Interviewer: The target is an antibiotic biosynthesis monooxygenase from Gammaproteobacteria: MLTIMATLKVKPEYLSEYLLLAKELTRETFGKRKGCLAYSFLQQRDNPTQFVLYEQWDSQDTLNHHIQWLIEKLGPAKPDGFLPQKLMDMYQDGHVNYYRVME

The starting nanobody, numbered sequentially, is: QVQLQESGGGLVQAGGSLRLSCAASGSTSRLTRMGWYRQAPGKEREQVAGINRFGVTFYADSVKGRFTISRDNDTVYLQMNSLKPEDTAVYYCAADEDNSILRGGKMDYWGQGTQVTVSS

Backbone model:
Amino acid sequence: MLTIMATLKVKPEYLSEYLLLAKELTRETFGKRKGCLAYSFLQQRDNPTQFVLYEQWDSQDTLNHHIQWLIEKLGPAKPDGFLPQKLMDMYQDGHVNYYRVME
Amino acid sequence: QVQLQESGGGLVQAGGSLRLSCAASGSTSRLTRMGWYRQAPGKEREQVAGINRFGVTFYADSVKGRFTISRDNDTVYLQMNSLKPEDTAVYYCAADEDNSILRGGKMDYWGQGTQVTVSS
């Protein structure tokens, strides 16, 4: 099981488009994509361009298939990236961290 | 610390094939991207191919369709087909641990390199 939090800062000029895209991705992923256990975009209350994407996937394989699906939906990734360039163009900054669930 | 060890280089005729391997050892759990770079005599080092932990690949235009990168956990492979004399170089495995989605080009760890020589 993979638990991921991506800390993402959206460029202000893309904020409206990003909000629509985040809603669409949530609708098409959570409860729909194989192996998806959690998928939520969280907007910081006092900083509207700051987001966290919280994801859980049952395996690396199911996450990898989801990323390929994102590329099919949104277009190709750039050489030194792993996400569709369309998404990368909306971000000012971003970091991905992996977590172990403590239970 | 991470150590990278390349293997599979050598001498090959033009049109031939080689498969390079790179094994990562040590504290490898944080590795994000791995890839291959090459440097010919008198030239700057260039990225040939890369692969991230999600299986997304990159290829330099000069090798597209001829080279294939693949990854099995902490081992990365470069299948090189239809080799040309201009592919002659020292090939370096590289890896990084950066979790930034916007990081370009910079690698934290480098192997010692393996010579690939393509004769005409």
């Amino acid at each position: 099981m993979l638990t991921i939090m991506a800390t993402l800062k959206v460029k202000p000029e893309y904020l409206s488009e990003y909000l629509l895209l985040a809603k669409e991705l949530t609708r098409e992923t959570f409860g729909k994509r194989k192996g998806c256990l959690a998928y939520s975009f969280l907007q910081q209350r006092d900083n509207p361009t700051q987001f966290v994407l919280y994801e859980q996937w049952d395996s690396q394989d199911t996450l990898n298939h989801h990323i390929q699906w994102l590329i099919e939906k949104l277009g190709p990734a750039k050489p030194d990236g792993f996400l569709p360039q369309k998404l990368m163009d909306m971000y000012q900054d971003g970091h991905v961290n992996y977590y172990r669930v403590m239970e | 610390q991470v150590q990278l060890q390349e293997s599979g280089g050598g001498l090959v005729q033009a049109g031939g094939s080689l498969r390079l391997s790179c094994a990562a050892s040590g504290s490898t759990s944080r590795l994000t991207r791995m890839g291959w770079y090459r440097q010919a005599p008198g030239k700057e080092r260039e990225q040939v191919a890369g692969i991230n932990r999600f299986g997304v690949t990159f290829y330099a235009d000069s090798v597209k369709g001829r080279f294939t990168i693949s990854r099995d956990n902490d081992t990365v492979y470069l299948q090189m087909n239809s080799l040309k004399p201009e592919d002659t170089a020292v090939y370096y495995c590289a890896a990084d641990e950066d979790n930034s989605i916007l990081r370009g080009g910079k690698m934290d760890y480098w192997g010692q390199g393996t010579q690939v020589t393509v004769s005409s």

Designer: Every structure and outcome here is a computer prediction rather than a measurement.

Interviewer: What do the binder substitutions p.Arg53Asn and p.Phe58Tyr in CDR2, with p.Gly105Ile in CDR3, do?

Designer: This candidate ranks worse, so the starting design remains the parent. Neither is placed reliably on the target, leaving no contacts to explain the difference.

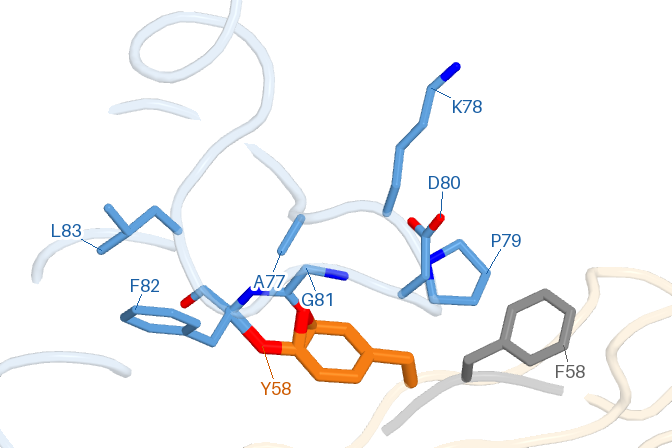
Binder p.Phe58Tyr near target Pro79 and Phe82, with the old side chain gray, the new orange and target residues blue. Here and below, any dashes link polar atoms that lie close in one sampled model; the description keeps to bonds found in a majority of the models.

Interviewer: What about p.Arg30Ile in CDR1, p.Arg53Ile in CDR2 and p.Ser100Asn in CDR3?

Designer: Predicted affinity increases greatly, and all three carry forward. A defined binding mode appears: both isoleucines rest against target Tyr98, the Ile53 backbone hydrogen-bonds to target Gln60, and Asn100 meets target His95. Nonpolar side chains may suit the tyrosine ring better than charged arginines, though no substitution is isolated.

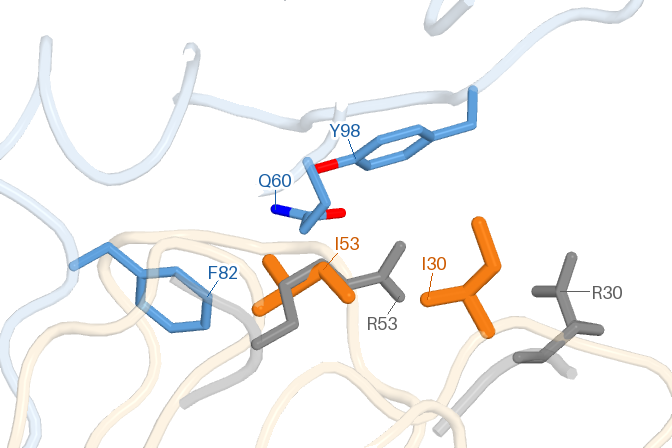
Binder p.Arg53Ile and p.Arg30Ile with target Gln60, Phe82 and Tyr98.

Interviewer: And p.Asn52Thr, p.Asp98Tyr and p.Asn99Asp?

Designer: That ranks far worse, with no reliable placement. In the parent, Asn52 hydrogen-bonds to the target's Gly81 backbone, Asp98 grazes target Phe82, and Asn99 bonds to target Val96 and Asn97. An aspartate side chain cannot donate hydrogen bonds as asparagine does, which may contribute.

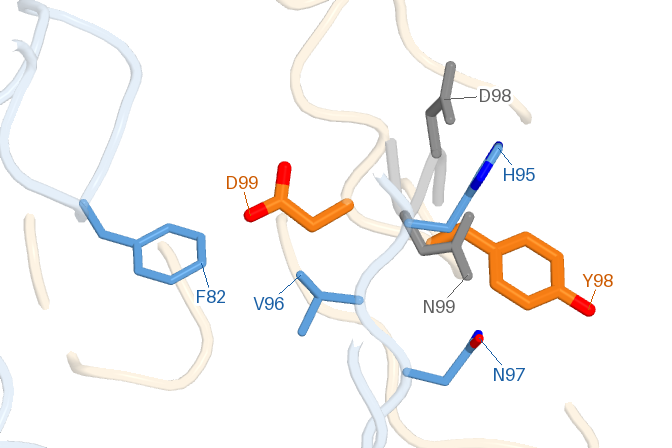
Binder p.Asn99Asp and p.Asp98Tyr with target Phe82, Val96 and Asn97.

Interviewer: How do p.Ile30Arg, p.Val56Met and p.Asn100Tyr fare?

Designer: The candidate is expected to be a much weaker binder, and its position is uncertain. It replaces residues contacting target Tyr98 and His95, while methionine may be too long where Val56 skims target Ile67, Ile71 and Phe82.

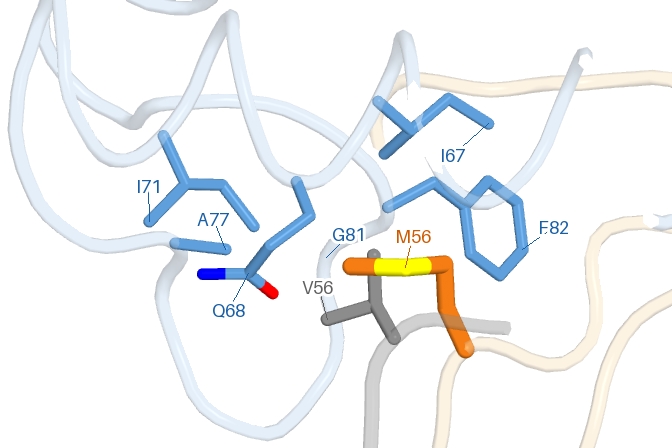
Binder p.Val56Met with target Ile67, Ile71 and Phe82.

Interviewer: What happens with p.Ile30Phe, p.Asn100Ser and p.Gly105His?

Designer: Predicted affinity decreases sharply. Phe30 still meets target Tyr98, but the shorter Ser100 only brushes target His95, and His105 finds no lasting partner. Binder Phe54 also loses target Leu83 and Val96, suggesting a wider loosening.

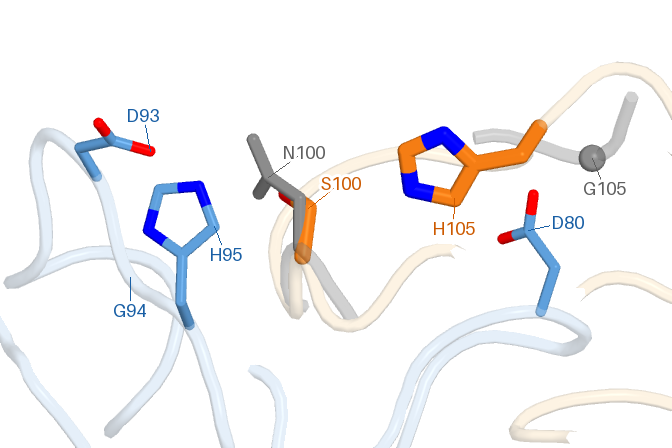
Binder p.Asn100Ser and p.Gly105His with target Asp80, Asp93 and His95.

Interviewer: And p.Thr32Ile, p.Ile101Val and p.Gly105Phe?

Designer: By the score, this is far inferior. Phe105 gains packing against target Asp80, but binder positions 32 and 101 both lose target Phe82, and Phe54 loses target Leu83. Uncovering that hydrophobic patch probably outweighs the gain.

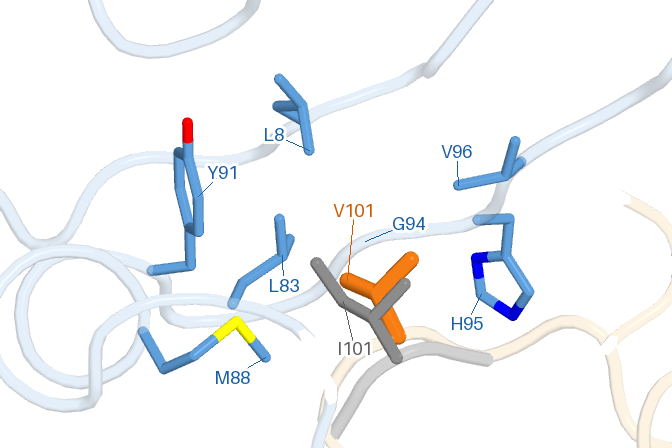
Binder p.Ile101Val with target Met88, Gly94 and Val96.

Interviewer: What about pairing p.Asn52Thr with p.Phe58Tyr?

Designer: The pair ranks better and enters the parent. Thr52 stays against target Phe82 while giving up the bond to target Gly81, and Tyr58 lies on target Pro79 as phenylalanine does. These contacts don't explain the gain. Both substitutions appear in earlier losing candidates, so a group's result need not apply to each member.

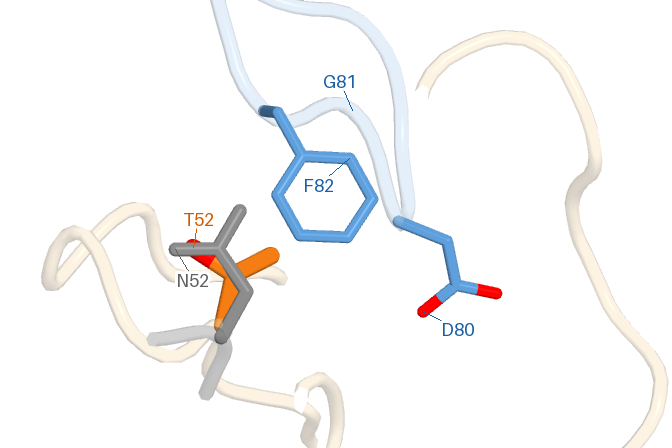
Binder p.Asn52Thr with target Asp80, Gly81 and Phe82.

Interviewer: How about p.Ile53Tyr, p.Gly55Leu and p.Tyr58Gln?

Designer: They rank far worse. Tyr53 trades target Phe82 for Tyr98 and loses the backbone bond to target Asn64, which Leu55 now touches. Gln58 reaches target Pro79 and Asp80, but Phe54 loses target Val96. Extra bulk on both sides of Phe54 may displace CDR2.

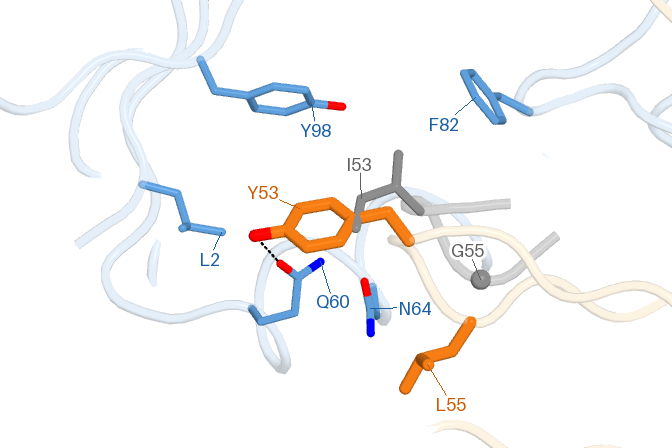
Binder p.Ile53Tyr and p.Gly55Leu with target Gln60, Asn64 and Tyr98.

Interviewer: What do p.Phe54Glu and p.Tyr58Asp give?

Designer: A much weaker binder is expected, with no dependable pose. The parent's Phe54 nestles among target Leu63, Ile67, Phe82 and Val96, and Tyr58 covers target Pro79. Burying carboxylates against these nonpolar surfaces is probably costly.

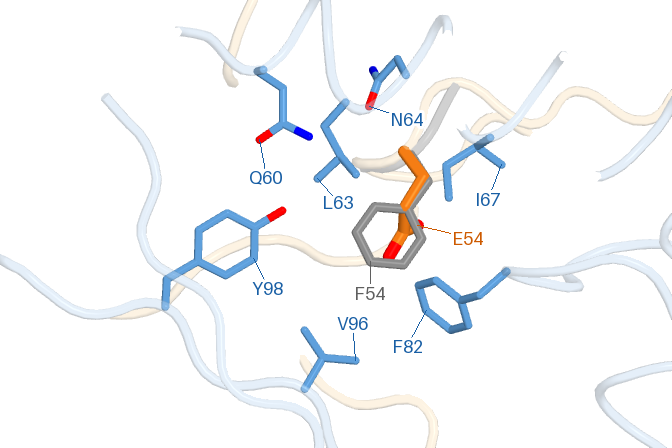
Binder p.Phe54Glu, laid onto the parent's pose, with target Leu63, Ile67, Phe82 and Val96.

Interviewer: And p.Gly55Ile with p.Val56Ser?

Designer: Predicted affinity decreases greatly. Ile55 presses on target Asn64, Ser56 loses valine's light contacts with the target helix, and Ile53 stops packing against target Gln60. The loop may need glycine's compactness and flexibility beside a small nonpolar residue.

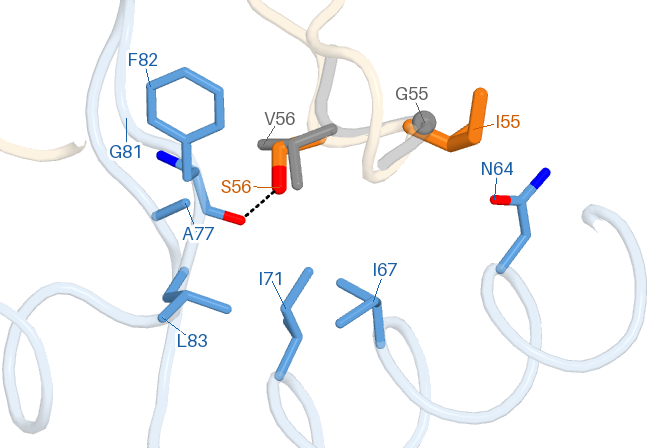
Binder p.Val56Ser and p.Gly55Ile with target Asn64, Ile67 and Phe82.

Interviewer: What of p.Thr32Ile, p.Val56Leu and p.Gly105His?

Designer: This candidate is far inferior by the score. Ile32 keeps target Phe82, Leu56 sits more firmly on target Ile67 and Phe82, His105 grazes target Asp80, and Ile53 gains target Tyr98. The contacts don't account for the drop.

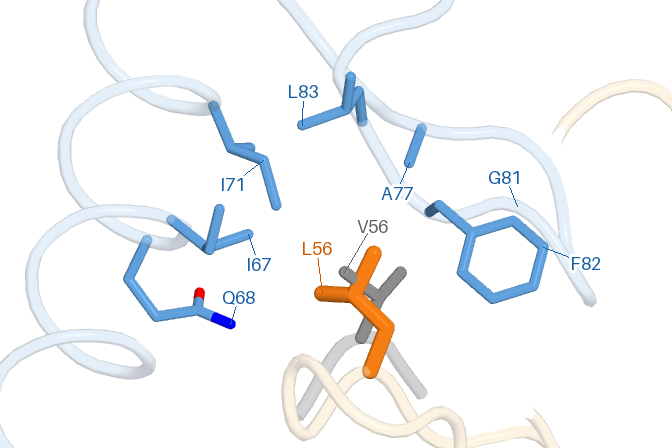
Binder p.Val56Leu with target Ile67, Ile71 and Phe82.

Interviewer: What if p.Ile53Arg and p.Asn100Ser restore two starting residues?

Designer: The design ranks far worse and loses its defined placement. In the parent, Ile53 lies against target Gln60 and Phe82, while Asn100 hydrogen-bonds to target Asp93 and His95. Arginine may fit poorly, and serine may be too short for those bonds.

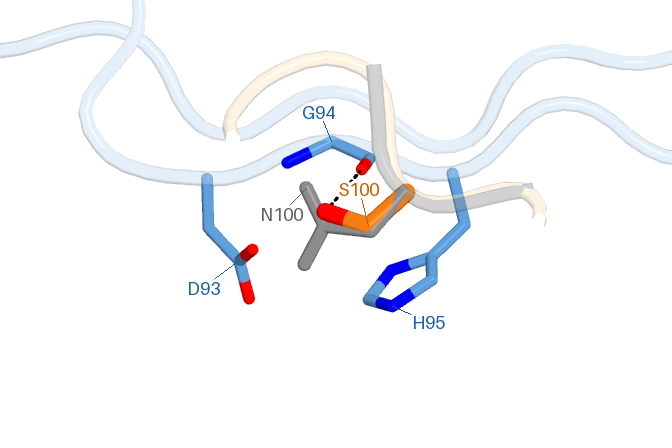
Binder p.Asn100Ser with target Asp93, Gly94 and His95.

Interviewer: And p.Ile30Arg with p.Asp96Ile?

Designer: There is a large decrease in predicted affinity. Arg30 loses isoleucine's contact with target Tyr98, and Ile53 shifts its packing from target Gln60 to Tyr98. Binder position 96 has no stable target contact either way, which points toward position 30, although an effect on CDR3 shape remains possible.

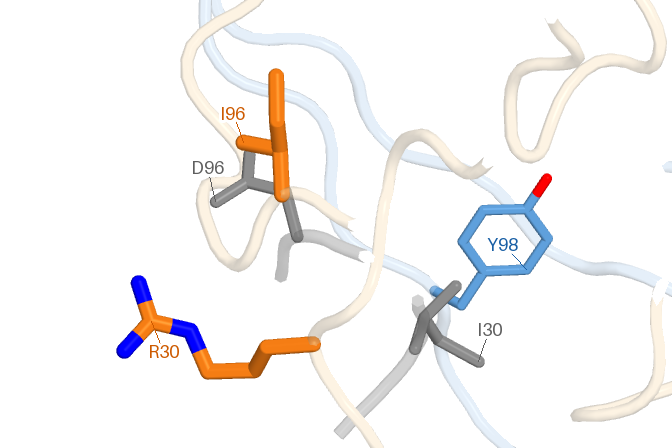
Binder p.Ile30Arg and p.Asp96Ile with target Tyr98.

Interviewer: How do p.Arg33Phe, p.Phe54Trp and p.Leu102Ile compare?

Designer: They rank far below the parent, with no trustworthy pose. The parent's Arg33 bonds to the target's Asp80 backbone, which a phenyl ring cannot do. Tryptophan may overfill the Phe54 site, and isoleucine changes the shape facing target Met88 and Tyr91.

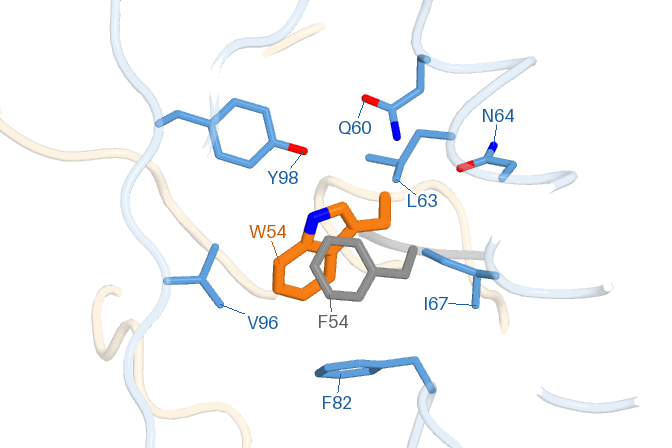
Binder p.Phe54Trp with target Leu63, Ile67, Phe82 and Val96.

Interviewer: What about p.Thr52Leu, p.Gly55Asn and p.Leu102Lys?

Designer: That is expected to bind much more weakly. Lys102 exchanges leucine's packing for bonds to the backbone of target Met88 and Tyr91, but sits near target Lys11, probably causing repulsion. Leu52 keeps target Phe82, Asn55 makes only glancing contacts, and Ile53 loses its packing against target Gln60.

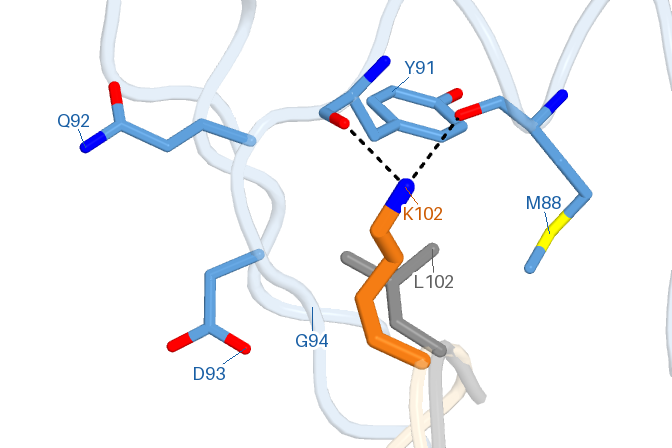
Binder p.Leu102Lys with target Met88, Tyr91 and Asp93.

Interviewer: And p.Thr52Val, p.Ile101Leu and p.Leu102Phe?

Designer: The result is far inferior by the score, and its placement is unresolved. The parent's Thr52 and Ile101 both touch target Phe82, while Ile101 and Leu102 share target Met88. All three replacements are hydrophobic, so shape probably matters too.

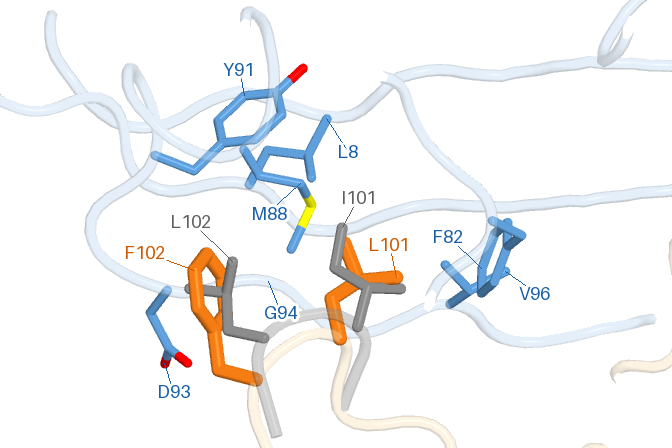
Binder p.Ile101Leu and p.Leu102Phe with target Phe82, Met88 and Val96.

Interviewer: What comes of p.Asn99Thr, p.Leu102Val and p.Gly104Pro?

Designer: Predicted affinity increases, making this the parent. Pro104 reaches target Phe82, where glycine has no lasting contact, and may stiffen CDR3. Thr99 keeps the backbone pairing with target Val96 but drops asparagine's other bonds. Val102 retains target Met88 and Asp93, exchanging Tyr91 and Gln92 for Gly94, while Ile101 loses target Met88. The credit belongs to the group.

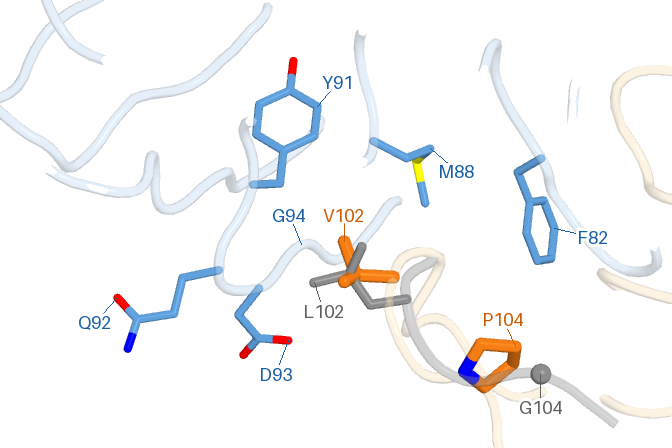
Binder p.Leu102Val and p.Gly104Pro with target Phe82, Met88 and Asp93.

Interviewer: And p.Ile30Thr, p.Thr52Asn and p.Thr99Asn?

Designer: They rank far worse. Asn99 regains its bonds to target Val96 and Asn97, and Asn52 keeps target Phe82. However, Thr30 loses target Tyr98, Thr32 loses target Phe82, and Ile53 loosens from target Gln60 and Asn64. The added CDR3 bonds apparently cannot compensate.

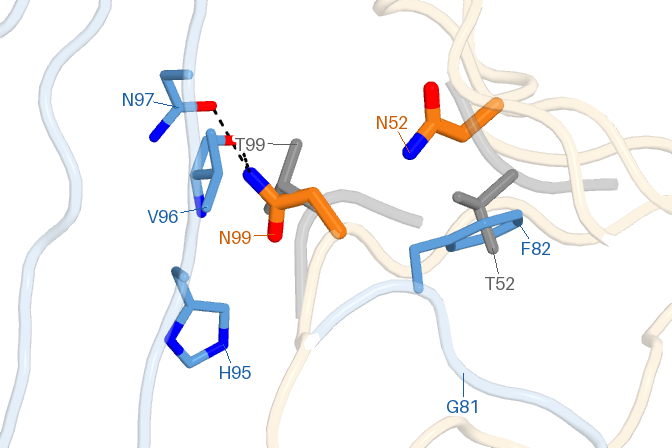
Binder p.Thr99Asn and p.Thr52Asn with target Phe82, Val96 and Asn97.

Interviewer: Which design is best overall?

Designer: The one carrying p.Arg30Ile, p.Asn52Thr, p.Arg53Ile, p.Phe58Tyr, p.Asn99Thr, p.Ser100Asn, p.Leu102Val and p.Gly104Pro, which ranks far better than the start: QVQLQESGGGLVQAGGSLRLSCAASGSTSILTRMGWYRQAPGKEREQVAGITIFGVTYYADSVKGRFTISRDNDTVYLQMNSLKPEDTAVYYCAADEDTNIVRPGKMDYWGQGTQVTVSS

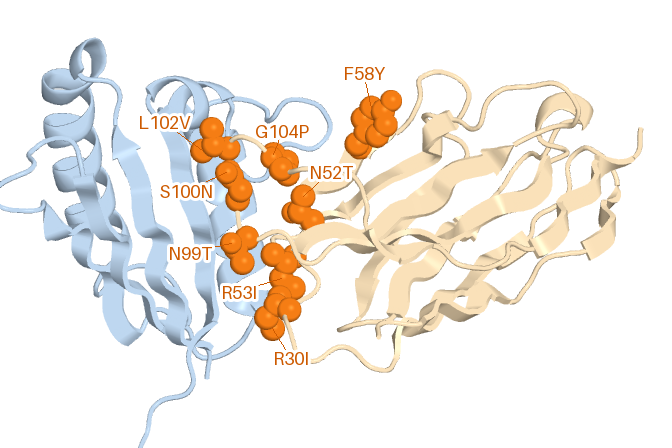
The whole final complex, with the target pale blue, the binder pale orange and side chains that differ from the start as orange spheres.

Interviewer: What does this target want from a binder?

Designer: The predictions favor close packing around target Phe82, supplied by binder Thr32, Arg33, Thr52, Phe54, Ile101 and Pro104. They favor a phenyl ring at binder position 54, isoleucine at 30 against target Tyr98, isoleucine at 53 against target Gln60, and an aromatic ring at 58 over target Pro79.

Along the target strand, they favor backbone pairing from Thr99 and Ile101 to target Val96 and Gly94, with a compact aliphatic residue at binder position 102. Target Asp93 takes a hydrogen bond from Asn100 and a salt bridge from Arg103.

They disfavor candidates with arginine at binder positions 30 or 53, acids at 54 and 58, serine at 100, lysine at 102, or replacements for Gly55, Val56, Ile101 or Gly105. Because the substitutions come in groups, each individual preference remains an inference.